The starting design is an 83-residue minibinder that lays two helices against a largely helical face of the exodeoxyribonuclease 7 small subunit from Paracoccus zeaxanthinifaciens. Every structure and every effect on binding described here is a computational prediction, and none has been measured.

Target sequence: MSDIQTLSFEEAMRELEATVGKLETGEATLEDSIALYERGAALRAHCETRLREAEERVEKITLAANGQPSGTEPAEGL

Starting binder sequence: GPPPPDPRLARLQRRYAEALARAALRYLAEHPDGDPDPDALQRVIDIFREEVERHGVPSVPPQLRYLQRVLPPARRAAARRAQ

Predicted complex (target, then binder):
Amino acid sequence: MSDIQTLSFEEAMRELEATVGKLETGEATLEDSIALYERGAALRAHCETRLREAEERVEKITLAANGQPSGTEPAEGL
Amino acid sequence: GPPPPDPRLARLQRRYAEALARAALRYLAEHPDGDPDPDALQRVIDIFREEVERHGVPSVPPQLRYLQRVLPPARRAAARRAQ
């Protein structure tokens, strides 16, 4: 069962929120709570990977759109 | 400098760690005489240790510090019974 790798970022975030909610009710046994936590850790890692990939794409687009950085005026104003 | 961490994931991680710590504390409170499932409690300890080693700083919310204070006395009591 490799469900997590097929989830979009939004789907993984929703599932992570659901597992947090189940843990917070206090109704799960300790073993079930551990299983929920371990699934949440995998979901969190997946979210982080997708987010980092998106941030790298945005950085590329931002540099191309801006053209030139305005770093030609360093701390000179002094 | 590097971009700041995502606040939504950080908030969820904090709640997630708190919820697991509360489950472990409730388990200990329900079994004051002993630990009928020591493998499960050991798994919780290993999980938190790995989180500290892999991520470092965000693994120490107040709920985890509270668990650390409770767990050592419970493990000490179990070790005394084993003698």

The binder's first helix supplies most of the interface, running from the target's Met13 and Cys47, past Val20 and Leu23, to the loop at Gly26. Its second helix covers target Leu30, Ile34 and Tyr37 and forms a salt bridge with target Arg44. Each variant is built on the best design so far, called the parent, and is compared with it.

The substitution Y16M alters the middle of the first helix. Binder Tyr16 lies against target Thr19, Val20, Leu23, Tyr37 and Gly40, with hydrogen bonding to the backbone of Leu36, Tyr37 and Gly40. The call on predicted binding is far better, and this variant becomes the parent. Met16 gives up the hydrogen bonding but keeps all the packing partners except Thr19, while binder Gln13 gains a hydrogen bond to target Tyr37. A flexible, nonpolar chain probably fits between the target's helices more easily than a rigid ring with a hydroxyl to bury.

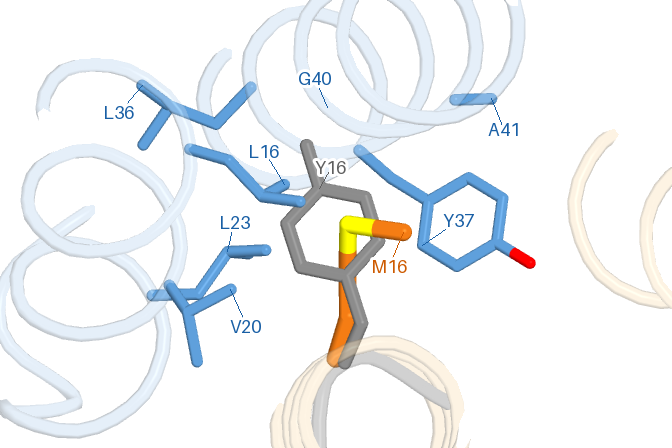
Y16M, with the old side chain in gray, the new one in orange and target residues, including Val20, Leu23, Tyr37 and Gly40, in blue. These views use one predicted model apiece and draw its polar contacts as dashes; the description keeps to bonds found in a majority of the models.

M16L puts a branched side chain where methionine touches target Val20, Leu23, Tyr37 and Gly40. Benchmarked against the parent, the variant ranks about equally for predicted binding, so methionine stays. Leu16 keeps these partners apart from Leu23. Elsewhere, binder Leu12 loses contact with target Val20, and binder His55 loses a hydrogen bond to target Arg44. The site seems to accept either aliphatic shape at this size.

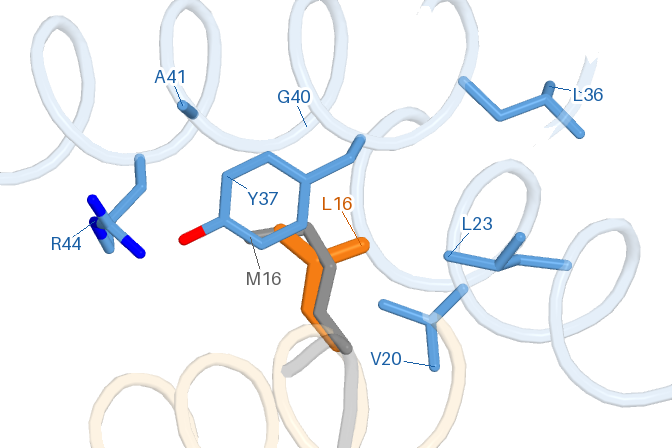
M16L among target Val20, Leu23, Tyr37 and Gly40.

R22H replaces a first-helix arginine that only grazes target Glu24. Compared with the parent, it produces roughly equivalent modelled binding and is not kept. His22 has no lasting contact with the target, while binder Leu9 picks up target Glu48. The arginine's passing approach to an opposite charge apparently contributes little.

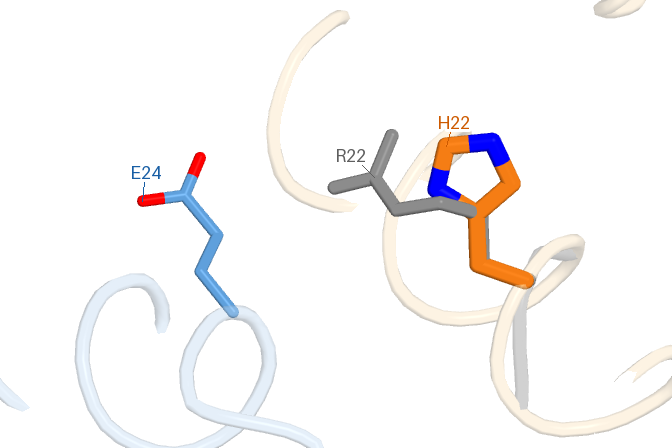
R22H near target Glu24.

A19V, L20V and E51R are made together. On the first helix, Ala19 rests on target Leu23 and Glu24, and Leu20 on target Ser33, Ile34 and Tyr37. On the second, Glu51 hydrogen-bonds to target Tyr37 and pairs with target Arg44. The computed verdict is far worse, and the set is dropped. Val19 keeps alanine's partners, Val20 no longer reaches Ile34, and Arg51 loses both polar interactions, merely brushing Tyr37. Crowding at position 19, shorter reach at 20 and a positive charge near Arg44 are all plausible causes, as is valine's modest helix propensity, but their shares cannot be separated.

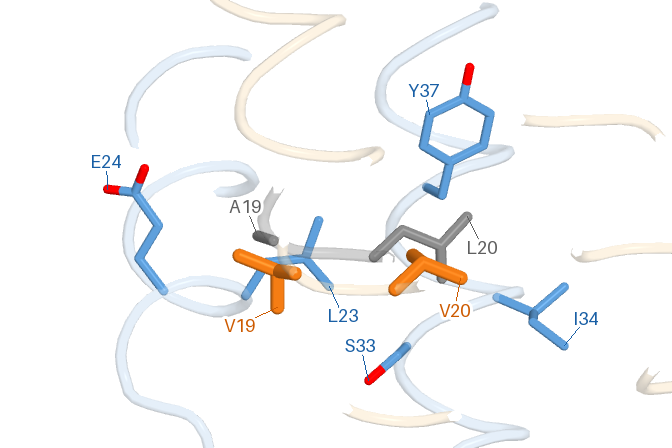
A19V and L20V facing target Leu23, Glu24, Ser33, Ile34 and Tyr37.

M16H returns to the methionine lodged among target Val20, Leu23, Tyr37 and Gly40. Set against the parent, this variant ranks lower for predicted binding and is discarded. His16 loses Leu23, binder Leu12 loses target Val20, and the hydrogen bonds from binder Gln13 and His55 to target Tyr37 and Arg44, respectively, disappear. Leucine shares most of these losses without penalty, so the likelier cause is the side chain itself: like tyrosine, histidine brings a rigid ring with polar atoms into a mainly nonpolar site.

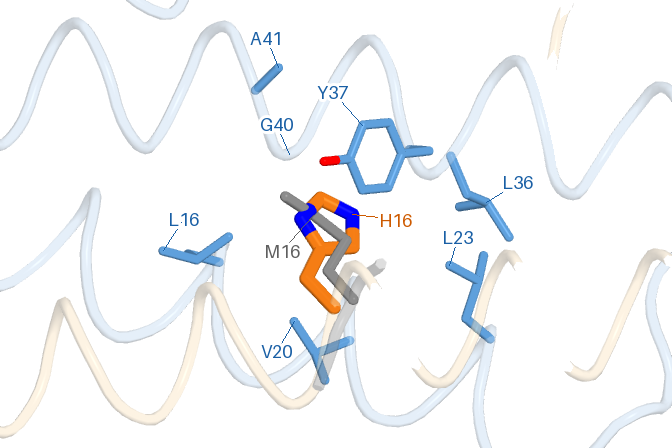
M16H surrounded by target Val20, Leu23, Tyr37 and Gly40.

L25M, F48L and P61A change the binder's first, second and third helices, respectively, at residues with no persistent target contact. Together they produce tighter predicted binding than the parent, and all three are carried forward. The new residues also stay clear of the target. Binder Glu51 gains packing against target Tyr37, while binder Gln13 loses its hydrogen bond to that residue and Met16 loses target Leu23. These shifts do not explain the gain. Better internal packing or a more regular third helix might, but no single substitution can be credited.

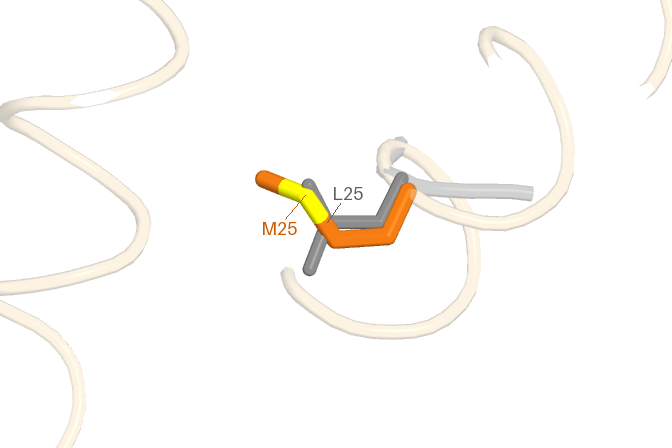
L25M, with no target residue close enough to be drawn.

R8Y, L12R and Q13Y remodel the beginning of the first helix. Binder Arg8 touches target Met13 and forms a salt bridge with Glu17, binder Leu12 covers target Leu16, Glu17 and Val20, and binder Gln13 lies against target Arg44 and hydrogen-bonds to it. The prediction here is worse binding, and the parent stands. Tyr8 has no stable partner. Arg12 keeps Leu16 and takes over the bridge to Glu17 but loses Val20, and Tyr13 rests on Arg44 while hydrogen-bonding to target Glu48. The new polar contacts seemingly fail to repay what the group gives up.

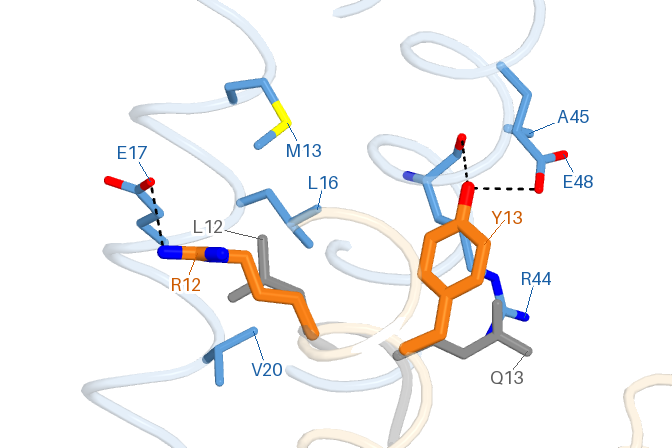
L12R and Q13Y with target Leu16, Glu17, Val20, Arg44 and Glu48.

R26Q shortens a binder arginine that leans on Gly26 in the target's loop and hydrogen-bonds to its backbone. Benchmarked against the parent, the variant ranks about level for computed binding and is not adopted. Gln26 makes only glancing contact with the glycine. The lost hydrogen bond is probably worth little at the edge of the interface, where water can replace it.

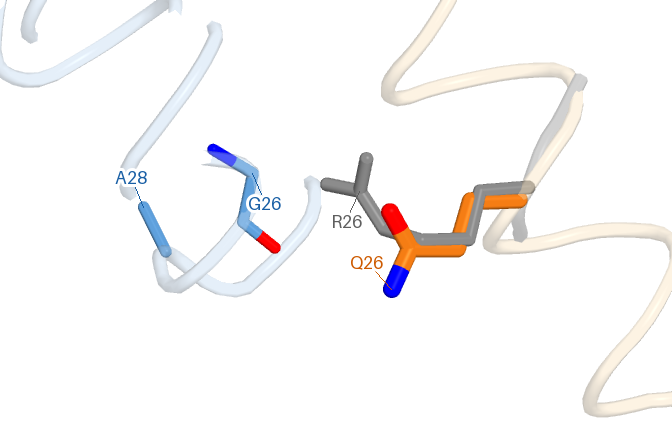
R26Q beside target loop residues Gly26 and Ala28.

I47M changes a second-helix residue that sits against target Tyr37. Relative to the parent it yields much the same predicted binding, so isoleucine remains. Met47 holds Tyr37 and extends to target Glu38, but binder Leu20 and Arg43 lose their contacts with target Ser33 and Ile34, respectively. The longer chain appears to redistribute packing without improving it.

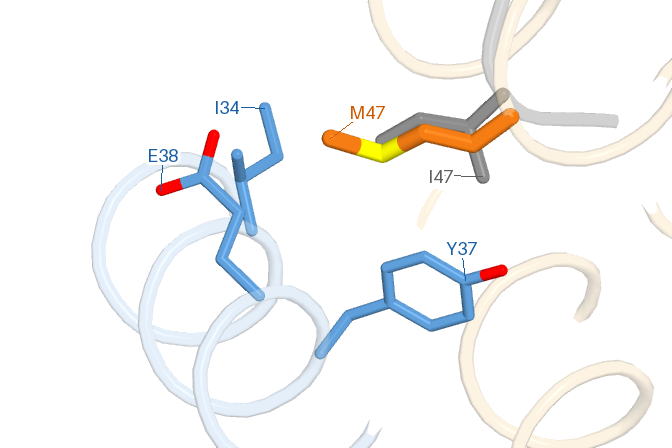
I47M opposite target Ile34, Tyr37 and Glu38.

R15H, A23V and E51L come as a group. Binder Arg15 lies along target Val20 and Glu24, forming a salt bridge with the latter. Binder Ala23 skims target Leu30 and Ser33, and binder Glu51 both packs against and hydrogen-bonds to target Tyr37. The call is no real difference in predicted binding, and the parent is retained. His15 touches and hydrogen-bonds to Glu24, Val23 settles onto Leu30 and Ser33, and Leu51 keeps only the packing with Tyr37. Binder Met16 also gains target Leu16 and Leu23. Added nonpolar contact may offset the lost polar interactions, and in this setting Glu51 is dispensable.

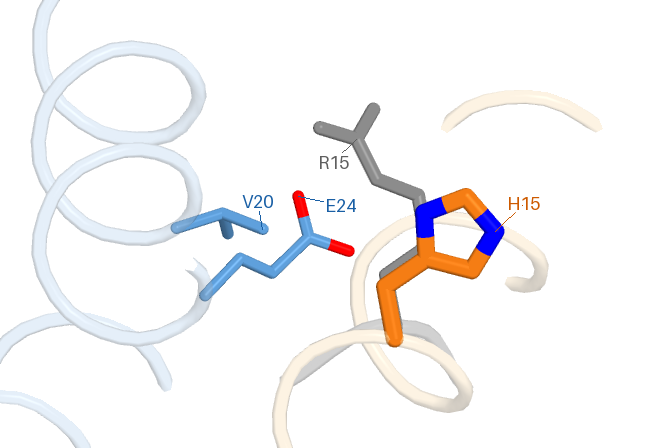
R15H alongside target Val20 and Glu24.

A19F, A24I and E51W enlarge three binder residues. Ala19 meets target Leu23 and Glu24, Ala24 just reaches target Leu30, and Glu51 has its packing and hydrogen bond with target Tyr37. The variant ranks far below the parent for modelled binding and is rejected. Phe19 adds target Val20, Ile24 rests on Leu30, and Trp51 still hydrogen-bonds to Tyr37. Binder Arg26 gains a hydrogen bond to the backbone of target Thr25, but binder Leu12, Arg15 and Leu41 lose packing with target Val20, Glu24 and Leu30, respectively. The added bulk may disturb how the helices seat. Both large losses so far alter positions 19 and 51, and neither isolates a cause.

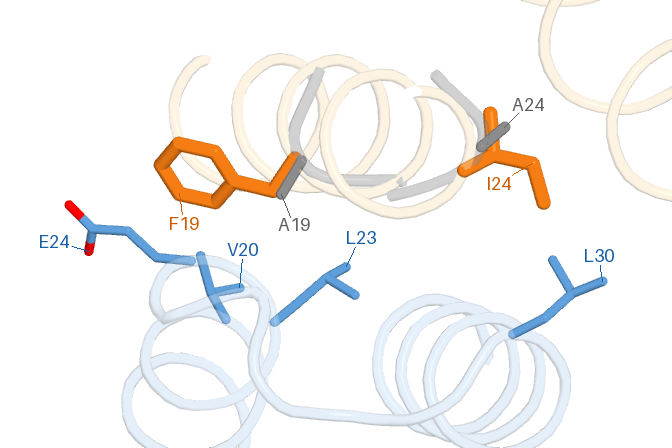
A19F and A24I against target Val20, Leu23, Glu24 and Leu30.

P36V replaces a proline in the loop between the binder's first two helices, where it has no regular contact with the target. Compared with the parent, it produces tighter predicted binding, and the variant becomes the new parent. Val36 does not engage the target either, and binder Ala40 and Leu41 cease to touch target Leu30. The contacts offer no explanation, although releasing proline's backbone constraint could let the helices settle more favorably.

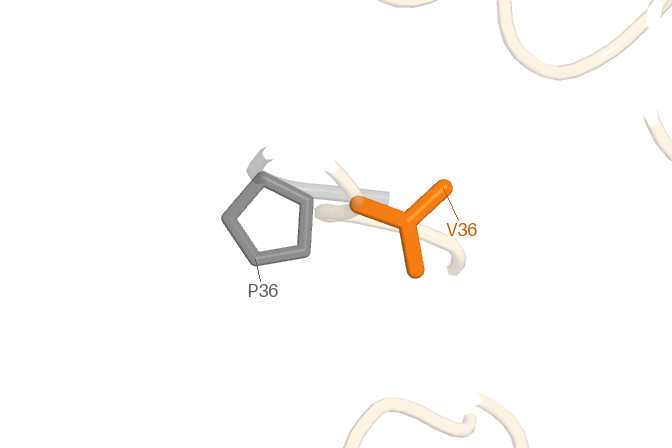
P36V in a binder loop, with no target residue near enough to show.

L9T, R43L and I47A trim side chains on both contact helices. Binder Leu9 touches target Met13 and Cys47, Arg43 lies on target Ile34 and pairs with target Glu38, and Ile47 meets target Tyr37. The computed verdict is no appreciable change, and none is kept. Thr9 retains only Met13, Leu43 keeps Ile34 without the salt bridge, and Ala47 still touches Tyr37, while binder Met16 gains target Ala41. Each position preserves a packing partner, which may account for the tolerance.

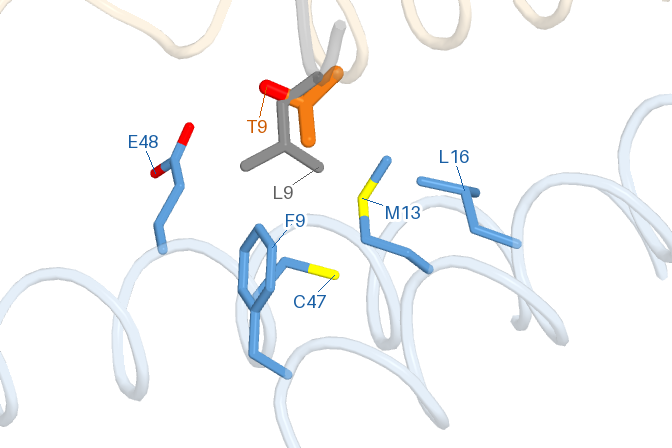
L9T with nearby target residues, including Met13, Cys47 and Glu48.

P5F places an aromatic ring in the binder's N-terminal loop, where proline has no consistent target partner. Benchmarked against the parent, it ranks about equally for expected binding and is set aside. Phe5 grazes target Leu51, and neighboring binder Pro4 comes to rest on target Leu51 and Arg52. Contacts from a presumably mobile tail may barely repay the cost of ordering it.

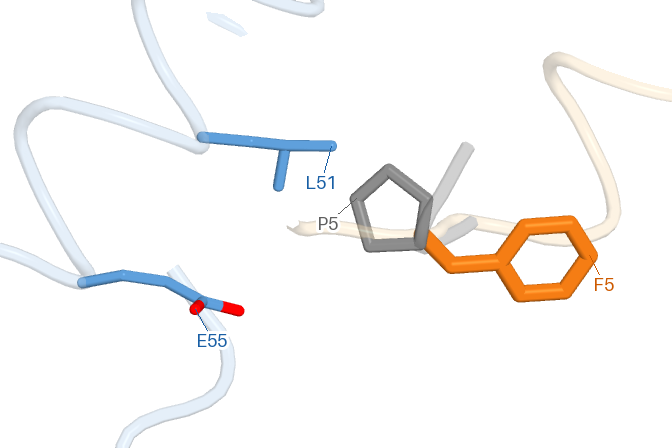
P5F near target Leu51 and Glu55.

L12R now appears alone, replacing the binder leucine that covers target Leu16, Glu17 and Val20. It produces predicted binding comparable to the parent's, and leucine stays. Arg12 again keeps Leu16, loses Val20 and bridges to Glu17. Binder Arg15 also pairs with Glu17, and Met16 regains target Leu23. Charge pairing plausibly compensates for the lost packing. The earlier decline with R8Y, L12R and Q13Y therefore more likely reflects one or both tyrosines, or the combination.

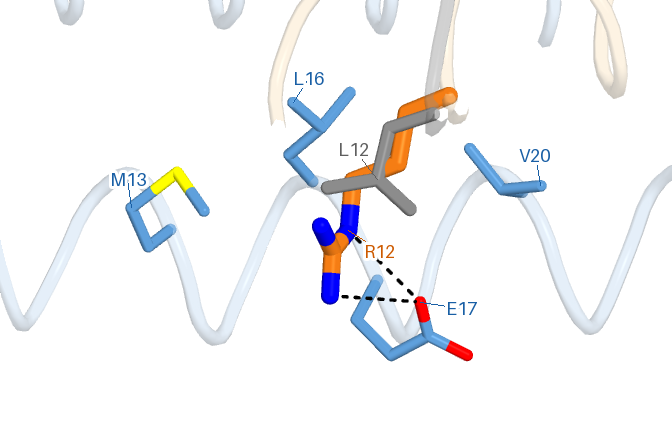
L12R among target Met13, Leu16, Glu17 and Val20.

H31R alters a binder loop residue that makes no sustained contact with the target. The call is essentially no difference in modelled binding, and the parent is unchanged. Arg31 also finds no target partner, so its charge presumably faces solvent.

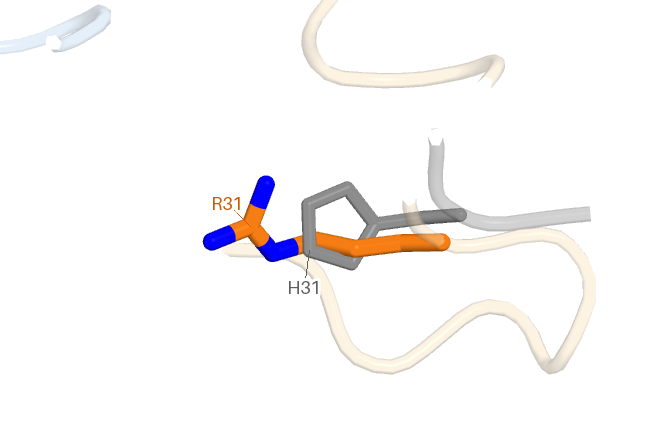
H31R, with no target residue within drawing range.

R8L removes the charge from the binder arginine that lies on target Met13 and pairs with target Glu17. Set beside the parent, the variant ranks about the same for predicted binding and is not taken forward. Leu8 keeps Met13 without the salt bridge, and binder Met16 regains target Leu23. Packing against Met13, which tyrosine at this position fails to maintain, may matter more than the charge.

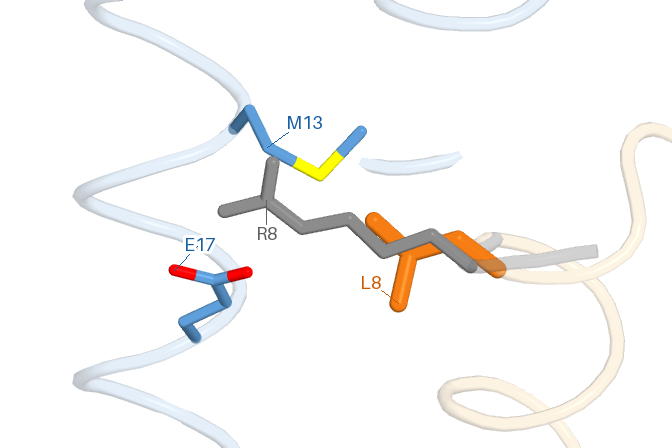
R8L beside target Met13 and Glu17.

P4R adds a charge to the binder's N-terminal loop, replacing a proline with no steady hold on the target. Compared with the parent, it produces nearly equivalent computed binding and is left out. Arg4 forms no lasting contact either, consistent with a position outside the interface.

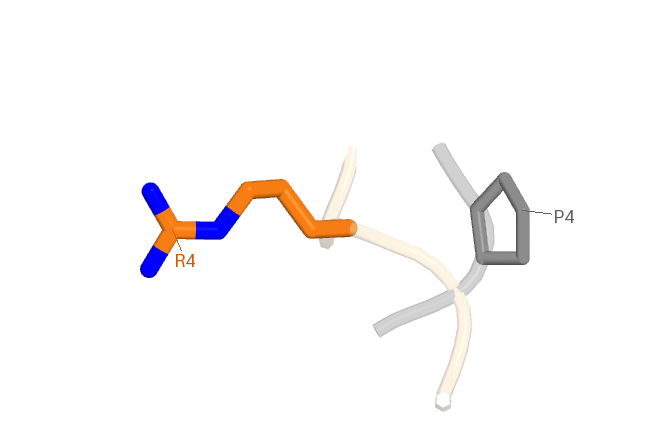
P4R, with the old binder laid onto the new pose and no target residue close enough to be drawn.

The best design overall carries Y16M, L25M, P36V, F48L and P61A. It ranks far above the starting design for predicted binding, and its interface is modelled with confidence.

Final binder sequence: GPPPPDPRLARLQRRMAEALARAAMRYLAEHPDGDVDPDALQRVIDILREEVERHGVPSVAPQLRYLQRVLPPARRAAARRAQ

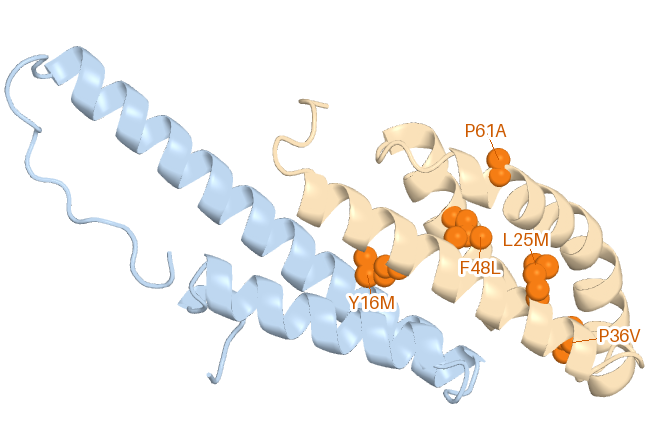
The whole final complex, with the target in pale blue, the binder in pale orange and the side chains that differ from the start as orange spheres.

Against this target, the predictions favor a closely fitted, mainly aliphatic stripe on the binder's first helix. The clearest preference is at position 16, where methionine or leucine suits the site formed by target Val20, Tyr37 and Gly40 better than tyrosine or histidine does. They also favor keeping a small Ala19 against target Leu23 and Glu24 and a full-length Leu20 against target Ile34 and Tyr37, although that evidence comes only from grouped substitutions. Binder Tyr27 and Val44 cover target Leu30 and Ile34, but their importance is untested.

Around this center the predictions are permissive. Binder positions 8 and 12 accept leucine or arginine, position 47 accepts several nonpolar sizes, and the polar contacts of Arg15, Arg26, Arg43 and Glu51 can each be altered in at least one setting without clear cost. Changes away from the interface can improve predicted binding, possibly through the binder's own fold. What the predictions disfavor is a polar ring at position 16, along with combinations that put tyrosines at 8 and 13 or that enlarge position 19 while placing arginine or tryptophan at 51.